Interviewer: The target is the uncharacterized lipoprotein syc1174_c from Synechococcus sp.

Target sequence: CAVGGYAGDALPLARAIASVSDRLITHPNVMNGASLYWPLPNVAYVEGYALDRFAAGDWQLQPVHCNRIGLLLDAAIEPELRIRHQQVAEAAQATLGLSVTAAVITDAPLGVTLRQADSGSTWGTIDRPDSLLRAADQLLKAGCEAIAVIARFPDDPGAIALQDYRQGQGVDPLAGAEAVISHLIVREFQVPCAHAPALQPLPLDASISPRSAAEELGHTFLPCVLAGLSRAPRYRSATESIAESIRPESVDVVIAPETAIGGPGILHWAARGIPILAVAENRSTLDLRPVDLGVPVQHLQTHLEAVGWLAAYKAGLDPAALSPGDRRLSYLNHSVQQATSG

Starting minibinder sequence: ENVLEELKKLAEEIAKKLAEELAKELGVKVEVEVFVRGDRIFIWIYVTVDGKWKMYFIIVVADDPEKLAEEIKMDIETMLKELKEELE

Backbone model:
Amino acid sequence: CAVGGYAGDALPLARAIASVSDRLITHPNVMNGASLYWPLPNVAYVEGYALDRFAAGDWQLQPVHCNRIGLLLDAAIEPELRIRHQQVAEAAQATLGLSVTAAVITDAPLGVTLRQADSGSTWGTIDRPDSLLRAADQLLKAGCEAIAVIARFPDDPGAIALQDYRQGQGVDPLAGAEAVISHLIVREFQVPCAHAPALQPLPLDASISPRSAAEELGHTFLPCVLAGLSRAPRYRSATESIAESIRPESVDVVIAPETAIGGPGILHWAARGIPILAVAENRSTLDLRPVDLGVPVQHLQTHLEAVGWLAAYKAGLDPAALSPGDRRLSYLNHSVQQATSG
Amino acid sequence: ENVLEELKKLAEEIAKKLAEELAKELGVKVEVEVFVRGDRIFIWIYVTVDGKWKMYFIIVVADDPEKLAEEIKMDIETMLKELKEELE
């Protein structure tokens, strides 16, 4: 499952979990930096809508050696910024050995807007989602197998929220809109997709959080997206017969933030009876409580505990055996005479 | 039952009702999709006018059914007002 929060801050966690797992299936926001700097051959890079379809049993995942990547550029991107992104994609192809086989500029500006309500909700629009989908269709018809989207986002989507994020507080205000774009493409075309927004450089800020600084210095920028998409597994219908596919029945453990336990993906995993590790460590400053009292989860305080849990499980242990205290037998039968002596 | 699933159902009911009222009032085609990811509820509203479509989205942090319902209603009403002004 995806680990929420800050881009770039999930790479150490992804490395630790991958070291104690046969395979890790996770979201692009967790993996962007990891794909570029620490190749993790046992990690599958899967978009959020596709993770939900996988959890539901609707899709299976087909591992690949590499994908032919199509670059989808928003017409709203200024010429100088567009040239920069072209150069980055060409450089990534030349220096990382990736295949970026086609590029398309949308036939209309996408018109992404964002604003923050006082309640904390994010409100936004995409003026031309039809133009986005037409551009994606062109790339797929040209033989591309994965799509990297570069959309022009507002430079300052609710300045207070962005400033808070830059200081290590709150949530990235852009992350929701990015998810909308990738969701639209994956829902429509059933292909790997990730987004690297086109933004002007932000002003210098001596007090910036190191994790936010990593994002601004390009750890989550286009090269990371391309590296992740290059090996992203293909999304296939669960009814297809595909050798060596990854199926939801092969998932042994799910790791999620406590704040994400109520989502439909988690409900599907719970219905399958597999262990769900709910980790409290990255709670926001909001007063969030576990929202699903009917979901049987293992509550953990830290990600280190999740890594330890996985290591014990992989060693063939019941992880509960590492907890203090004795475990007692429960008899399935009992005598009526015991009830009368009480 | 799951609190987030109940909140999702509530959001769907509110959004679909208001979107149908908009569609009748303005003579436009409106579709709604609601999904949950993490502690967030995504509400998508697709509006088609003269064969062109535009997407509106609301991302709400789900923590209280009464707050959620009020936030969704206010946000959709604001979008409807802005859409009416744009079309007129």
């Amino acid at each position: 499952c995806a680990v929420g929060g800050y881009a770039g801050d999930a790479l150490p966690l992804a490395r630790a979990i991958a070291s104690v797992s046969d395979r890790l299936i996770t979201h692009p926001n967790v993996m962007n930096g990891a794909s570029l700097y620490w190749p993790l051959p046992n990690v599958a890079y899967v978009e959020g809508y596709a993770l939900d379809r996988f959890a539901a049993g609707d899709w299976q995942l087909q591992p690949v050696h590499c994908n032919r990547i199509g670059l989808l550029l928003d017409a709203a991107i200024e010429p100088e910024l567009r040239i920069r992104h072209q150069q980055v994609a060409e450089a990534a192809q030349a220096t990382l050995g990736l295949s970026v086989t086609a590029a398309v500029i949308t036939d209309a500006p996408l018109g992404v807007t964002l604003r923050q309500a006082d309640s904390g909700s994010t409100w936004g629009t995409i003026d031309r989602p039809d133009s986005l989908l037409r551009a994606a269709d062109q790339l797929l018809k040209a033989g591309c197998e994965a799509i990297a989207v570069i959309a022009r986002f507002p430079d300052d989507p609710g300045a207070i929220a962005l400033q808070d994020y830059r200081q290590g507080q709150g949530v990235d205000p852009l992350a929701g809109a990015e998810a909308v774009i990738s969701h639209l493409i994956v829902r429509e075309f059933q292909v790997p997709c990730a987004h690297a927004p086109a933004l002007q450089p932000l002003p210098l800020d001596a007090s910036i959080s190191p994790r936010s600084a990593a994002e601004e210095l390009g750890h989550t920028f286009l090269p990371c997206v391309l590296a992740g998409l290059s090996r992203a597994p293909r999304y296939r219908s669960a009814t297809e017969s595909i050798a060596e596919s990854i199926r939801p029945e092969s998932v042994d453990v799910v790791i999620a933030p406590e704040t994400a336990i109520g989502g439909p993906g988690i409900l599907h995993w719970a219905a399958r009876g597999i262990p769900i590790l709910a980790v409290a460590e990255n709670r926001s400053t909001l007063d969030l409580r576990p929202v699903d009292l009917g979901v049987p989860v293992q509550h953990l305080q830290t990600h280190l505990e999740a890594v330890g849990w996985l290591a014990a499980y992989k060693a063939g242990l019941d992880p509960a055996a590492l907890s203090p205290g004795d475990r007692r037998l429960s008899y399935l039968n009992h005598s009526v005479q015991q009830a009368t002596s009480g | 039952e799951n609190v987030l699933e109940e909140l999702k159902k509530l959001a769907e009911e509110i959004a679909k009702k208001l979107a149908e009222e908009l569609a009748k009032e303005l003579g436009v085609k409106v579709e709604v999709e609601v999904f949950v990811r993490g502690d967030r509820i995504f509400i998508w509203i697709y509006v088609t006018v003269d064969g062109k479509w535009k997407m509106y989205f609301i991302i709400v942090v789900a923590d209280d059914p009464e707050k959620l319902a009020e936030e969704i209603k206010m946000d959709i009403e604001t979008m409807l007002k802005e859409l009416k002004e744009e079309l007129e």

Designer: Every structure and outcome here is computed, not measured.

Interviewer: The first step puts serine in place of the binder's Gly38, a loop residue that grazes the target's Thr259 and Ala260. Is that bad news for binding?

Designer: No, the prediction is neutral. Serine brushes the same two residues, apparently adding little. The starting sequence remains the working design.

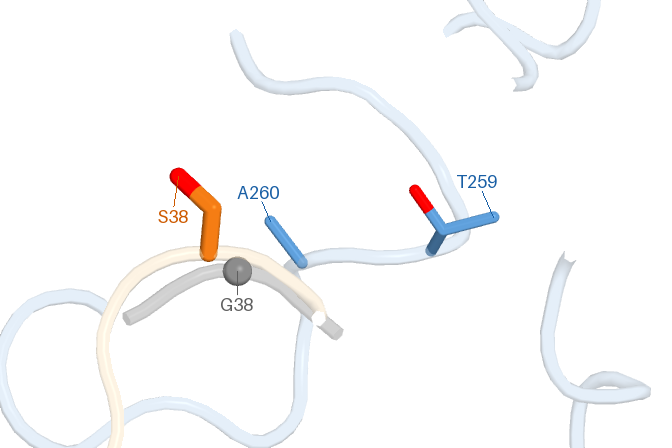
Serine (orange) in place of the binder's Gly38 (gray), with target Thr259 and Ala260 in blue. Only one of the repeated predictions is pictured each time, with dashes for its possible hydrogen bonds; some don't hold up in repeat predictions, and the text doesn't count them.

Interviewer: On the binder's third strand, Met55 rests against target Ile126, Val180 and Leu184, with a backbone hydrogen bond to Ile126. How would aspartate in its place change the interaction?

Designer: It is predicted to weaken it, so methionine stays. Aspartate keeps the backbone bond but packs only against target Pro129. A short, charged side chain probably suits this hydrophobic patch poorly.

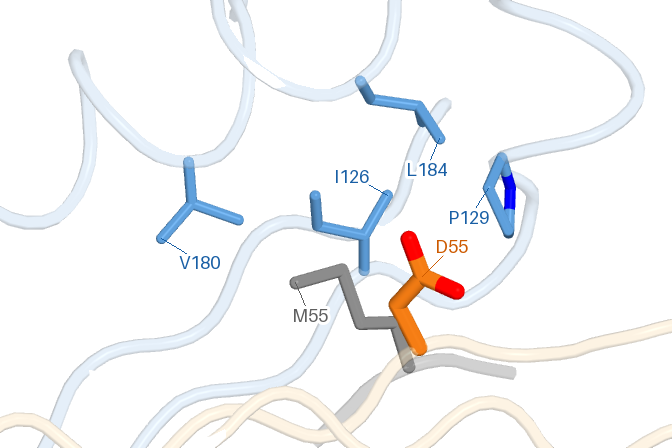
Aspartate in place of Met55, with target Ile126, Pro129, Val180 and Leu184.

Interviewer: Should I expect isoleucine in place of that same Met55 to leave binding intact, or change it?

Designer: Expect it to stay intact. Isoleucine retains the backbone bond and meets target Pro129, Val180 and Leu184, so it seems an adequate hydrophobic stand-in. The working design is unchanged.

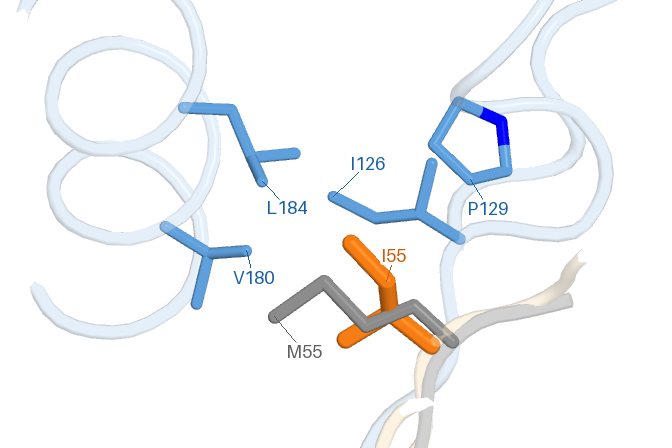
Isoleucine in place of Met55, with target Ile126, Pro129, Val180 and Leu184.

Interviewer: Would leucine in place of Met55, on that same patch, make a stronger or weaker candidate?

Designer: Slightly stronger, the prediction suggests, and leucine is carried forward. It keeps the backbone bond and nestles against target Ile126 and Leu184. Its shape may fit a little better, though the contacts alone don't explain the edge.

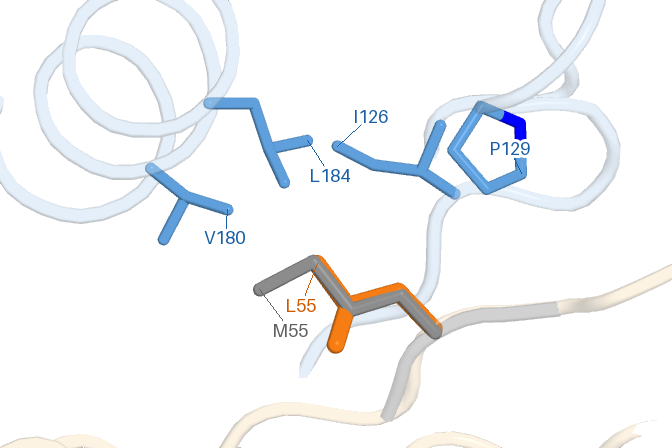
Leucine in place of Met55, with target Ile126, Pro129, Val180 and Leu184.

Interviewer: Next come tyrosines in place of the binder's Val3 and Trp44. The loop valine touches target Leu288, while the tryptophan, on the second strand, covers target Val180, His183 and Leu184. Is the pair likely to hurt?

Designer: No, predicted binding stays about the same, and neither is kept. Tyr3 skims target Asp292, and Tyr44 still reaches target Val180 and His183, so a smaller ring may suffice there.

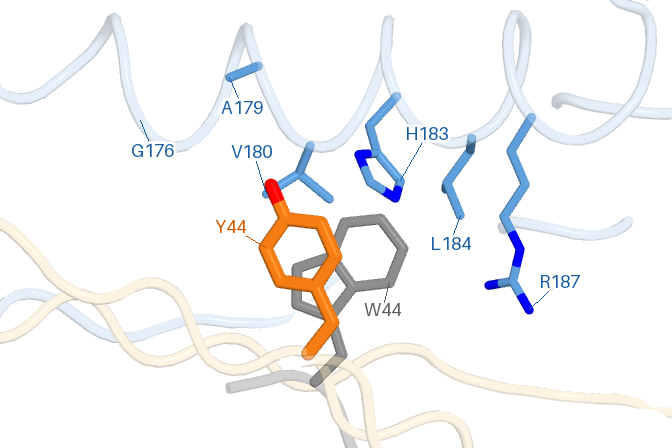
Tyrosine in place of Trp44, with target Val180, His183 and Leu184.

Interviewer: Take phenylalanine in place of the binder's Asp39, a loop residue currently without a steady partner, plus tyrosine in place of Trp53, which lies against target Pro129, Asp130 and Leu133. Bad news?

Designer: Neutral news in the prediction, so both are dropped. Phe39 meets target Pro257, Thr259, Ala260, Leu286 and Leu288, whereas Tyr53 retains only target Pro129. A gain and a loss might cancel, but this step can't separate them.

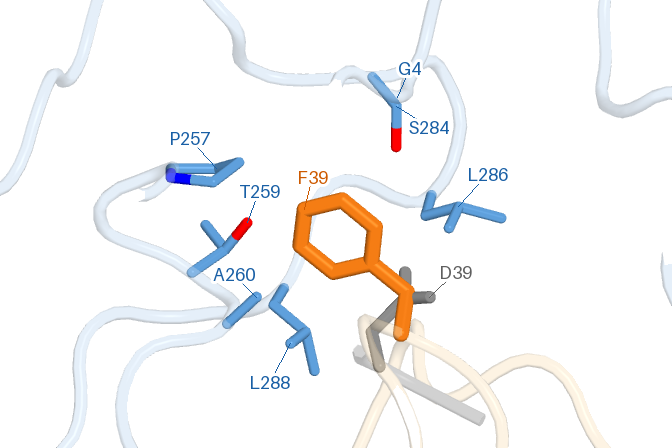
Phenylalanine in place of Asp39, with target Pro257, Thr259, Ala260, Leu286 and Leu288.

Interviewer: The binder's Val3 touches target Leu288, and its Thr78, on the second helix, touches target Trp123. How would serine in place of Val3 and glutamate in place of Thr78 change the interaction?

Designer: They are predicted to strengthen it slightly, and both join the working design. Ser3 only grazes target Val291 and Leu293, while Glu78 stays against target Trp123, which binder Tyr56 now also meets. The cause is unclear, and neither substitution earns the credit alone.

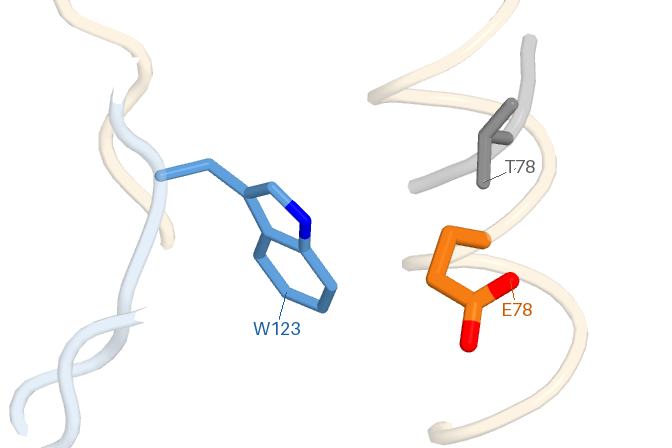
Glutamate in place of Thr78, with target Trp123.

Interviewer: Glu33, on the binder's first strand, forms a salt bridge with target Arg187. Should tryptophan in its place leave binding intact, or change it?

Designer: Change it for the worse, by the prediction, so glutamate stays. Tryptophan leans on target Tyr49 and His183, but that packing probably can't repay the lost charge pair.

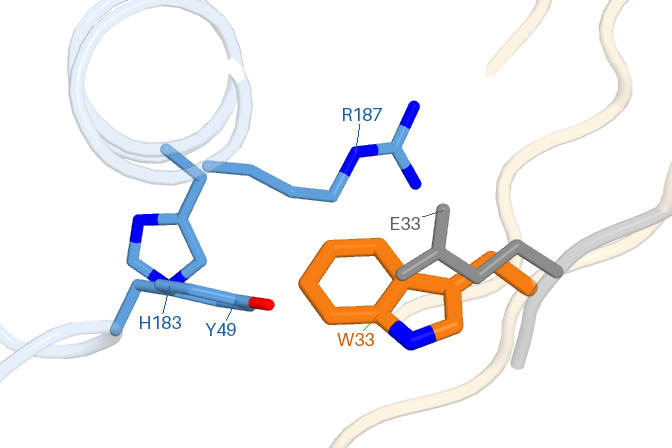
Tryptophan in place of Glu33, with target Tyr49, His183 and Arg187.

Interviewer: Back to the binder's third strand, where Trp53 covers target Pro129, Asp130 and Leu133. Would arginine in its place make a stronger or weaker candidate?

Designer: Stronger, as modelled, and it is carried forward. Arginine forms a salt bridge with target Asp130, and binder Leu55 picks up target Pro129. Either the charge match or the neighbouring packing could explain the gain.

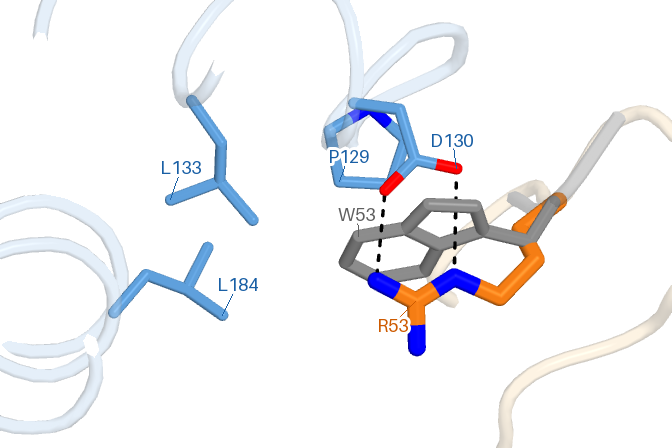
Arginine in place of Trp53, with target Pro129, Asp130 and Leu133.

Interviewer: Now the binder gets aspartate in place of Trp44, glutamine in place of Phe57 and histidine in place of Glu71. Trp44 contacts target Val180, His183, Leu184 and Arg187. Phe57 sits among target Leu114, Gly124, Thr125, Ala177 and Val180, and Glu71 touches target Ser119. Is this likely to hurt?

Designer: Yes, predicted binding suffers, and none is kept. Asp44 hardly reaches target Val180, and His71 has no stable partner. Gln57 preserves a backbone bond to target Gly124 but packs only against target Val180. Putting polar groups on a hydrophobic surface is the likely cost, though no single substitution can be blamed.

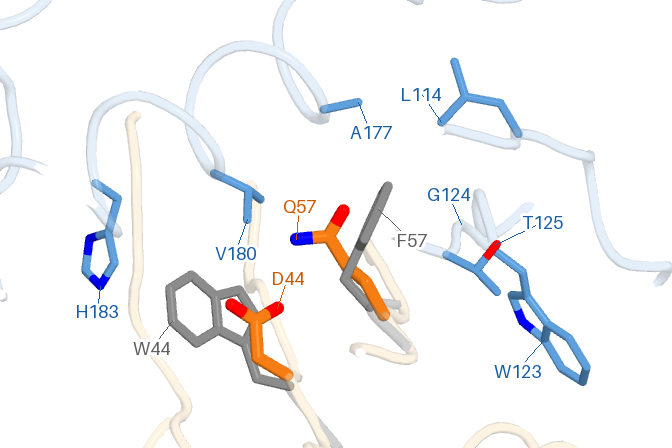
Glutamine in place of Phe57 and aspartate in place of Trp44, with target Leu114, Gly124, Ala177, Val180 and His183.

Interviewer: The binder's Val36 touches target Pro264, and its Tyr46 hydrogen-bonds to target Arg187. Are leucine in place of Val36 and glutamine in place of Tyr46 bad news?

Designer: No, they are computed to be neutral, and the working design stands. Leu36 still meets target Pro264, while Gln46 only brushes target Arg187, suggesting that the hydrogen bond is dispensable.

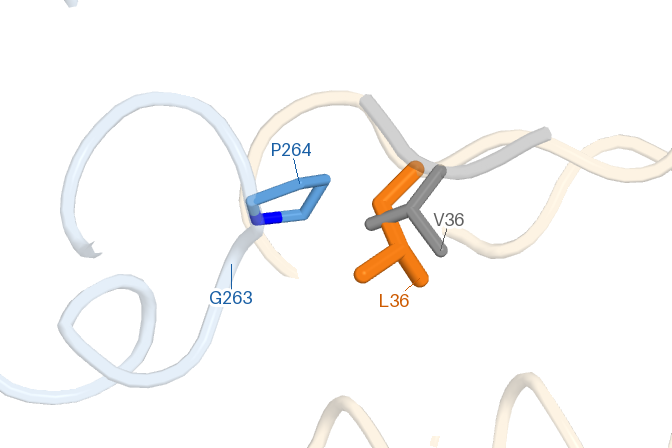
Leucine in place of Val36, with target Gly263 and Pro264.

Interviewer: Consider asparagine in place of the binder's Arg40, valine in place of Trp44 and serine in place of Arg53. Arg40 touches target Val171, Trp44 lies along the target helix around Val180, and Arg53 pairs with target Asp130. How would the interaction change?

Designer: It likely wouldn't, according to the prediction, and these aren't kept. Asn40 and Val44 make no lasting contact, and Ser53 merely skims target Asp127 through Asp130. A new salt bridge from binder Glu1 to target Arg289 might compensate, but the contacts don't really explain this tolerance. The Arg53 bridge seems not to be essential.

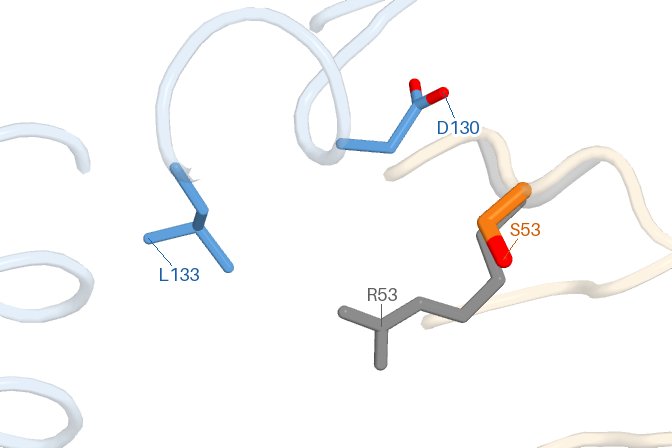
Serine in place of Arg53, with target Asp130 and Leu133.

Interviewer: What about glutamate in place of the binder's Asn2, leucine in place of Trp44 and phenylalanine in place of Asp75? Asn2 grazes target Leu293, and Trp44 covers that same helix. Asp75 hydrogen-bonds to target Ser119 and Ser121 and touches target Trp123. Should binding stay intact, or change?

Designer: It is predicted to change for the better, and all three are carried forward. Glu2 makes a backbone hydrogen bond with target Arg289, Leu44 meets target Val180, and Phe75 lies against target Trp123. Binder Glu5 also gains a backbone bond to target Gly262. Aromatic packing or a better anchored N-terminus may help, but their shares are unknown.

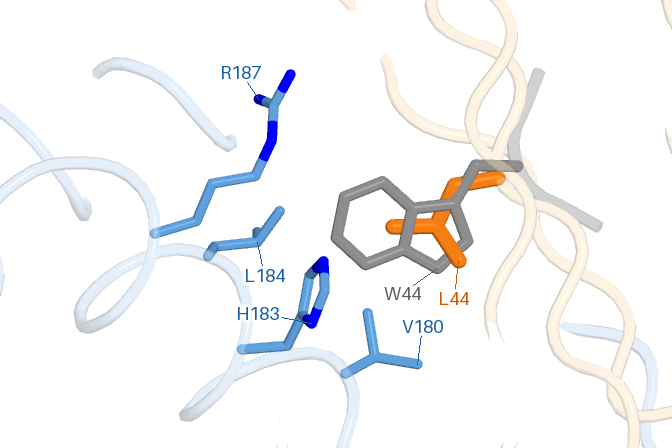
Leucine in place of Trp44, with target Val180, His183, Leu184 and Arg187.

Interviewer: The binder's Lys54 rests on target Thr125 and forms a salt bridge with target Asp127. Would leucine in its place make a stronger or weaker candidate?

Designer: Neither; it is modelled as equivalent, so lysine stays. Leucine makes only glancing contact with target Ile126, Asp127 and Pro129, which suggests this salt bridge contributes little.

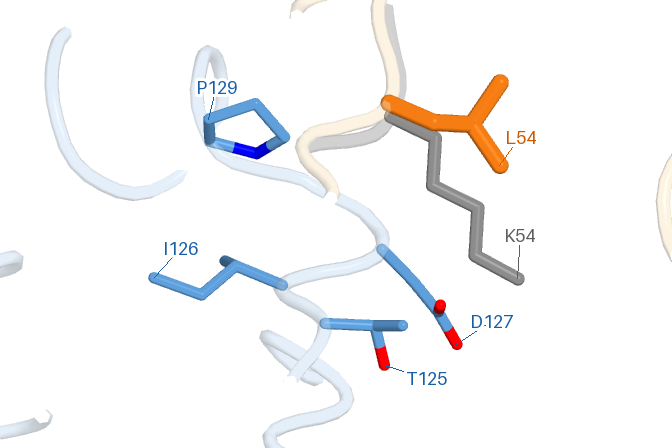
Leucine in place of Lys54, with target Thr125, Ile126, Asp127 and Pro129.

Interviewer: Which design comes out best overall?

Designer: The one carrying Glu2, Ser3, Leu44, Arg53, Leu55, Phe75 and Glu78, which is predicted to bind far better than the start.

Its sequence: EESLEELKKLAEEIAKKLAEELAKELGVKVEVEVFVRGDRIFILIYVTVDGKRKLYFIIVVADDPEKLAEEIKMFIEEMLKELKEELE

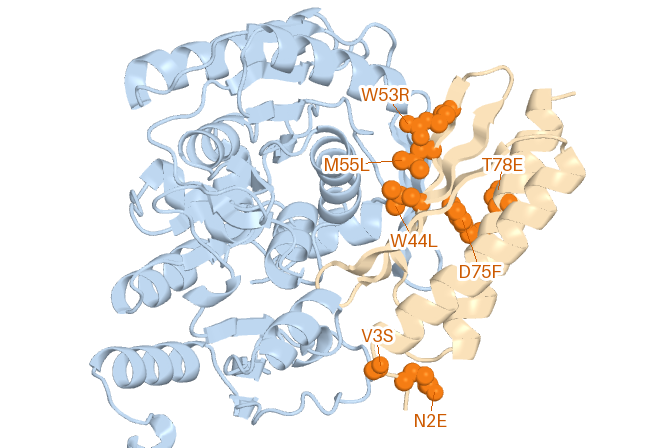
The whole final complex, with the target pale blue, the binder pale orange and side chains that differ from the start as orange spheres.

Interviewer: So what does this target want from a binder?

Designer: The predictions favor a strand that pairs with the target's own, with binder positions 55, 57 and 59 bonding to the backbones of target Ile126, Gly124 and Thr122. Those side chains are best kept hydrophobic. Leucine has a slight edge at 55, and Phe57 and Ile59 reach the adjacent target helix, though neither is varied alone. Binder position 44 faces that helix too, but needn't be large.

Around this core, the predictions favor glutamate at binder position 33 for target Arg187 and, less firmly, arginine at 53 for target Asp130. The best design also sets Phe75 and Glu78 against target Trp123 and ties its N-terminal backbone to target Arg289 and Gly262, although that evidence comes from combined substitutions.

They disfavor aspartate at binder position 55, trading the charge at 33 for a bulky ring, and probably making 44 and 57 polar together. The preferred pattern is hydrophobic side chains over target Ile126, Val180 and Leu184, with complementary charges around them.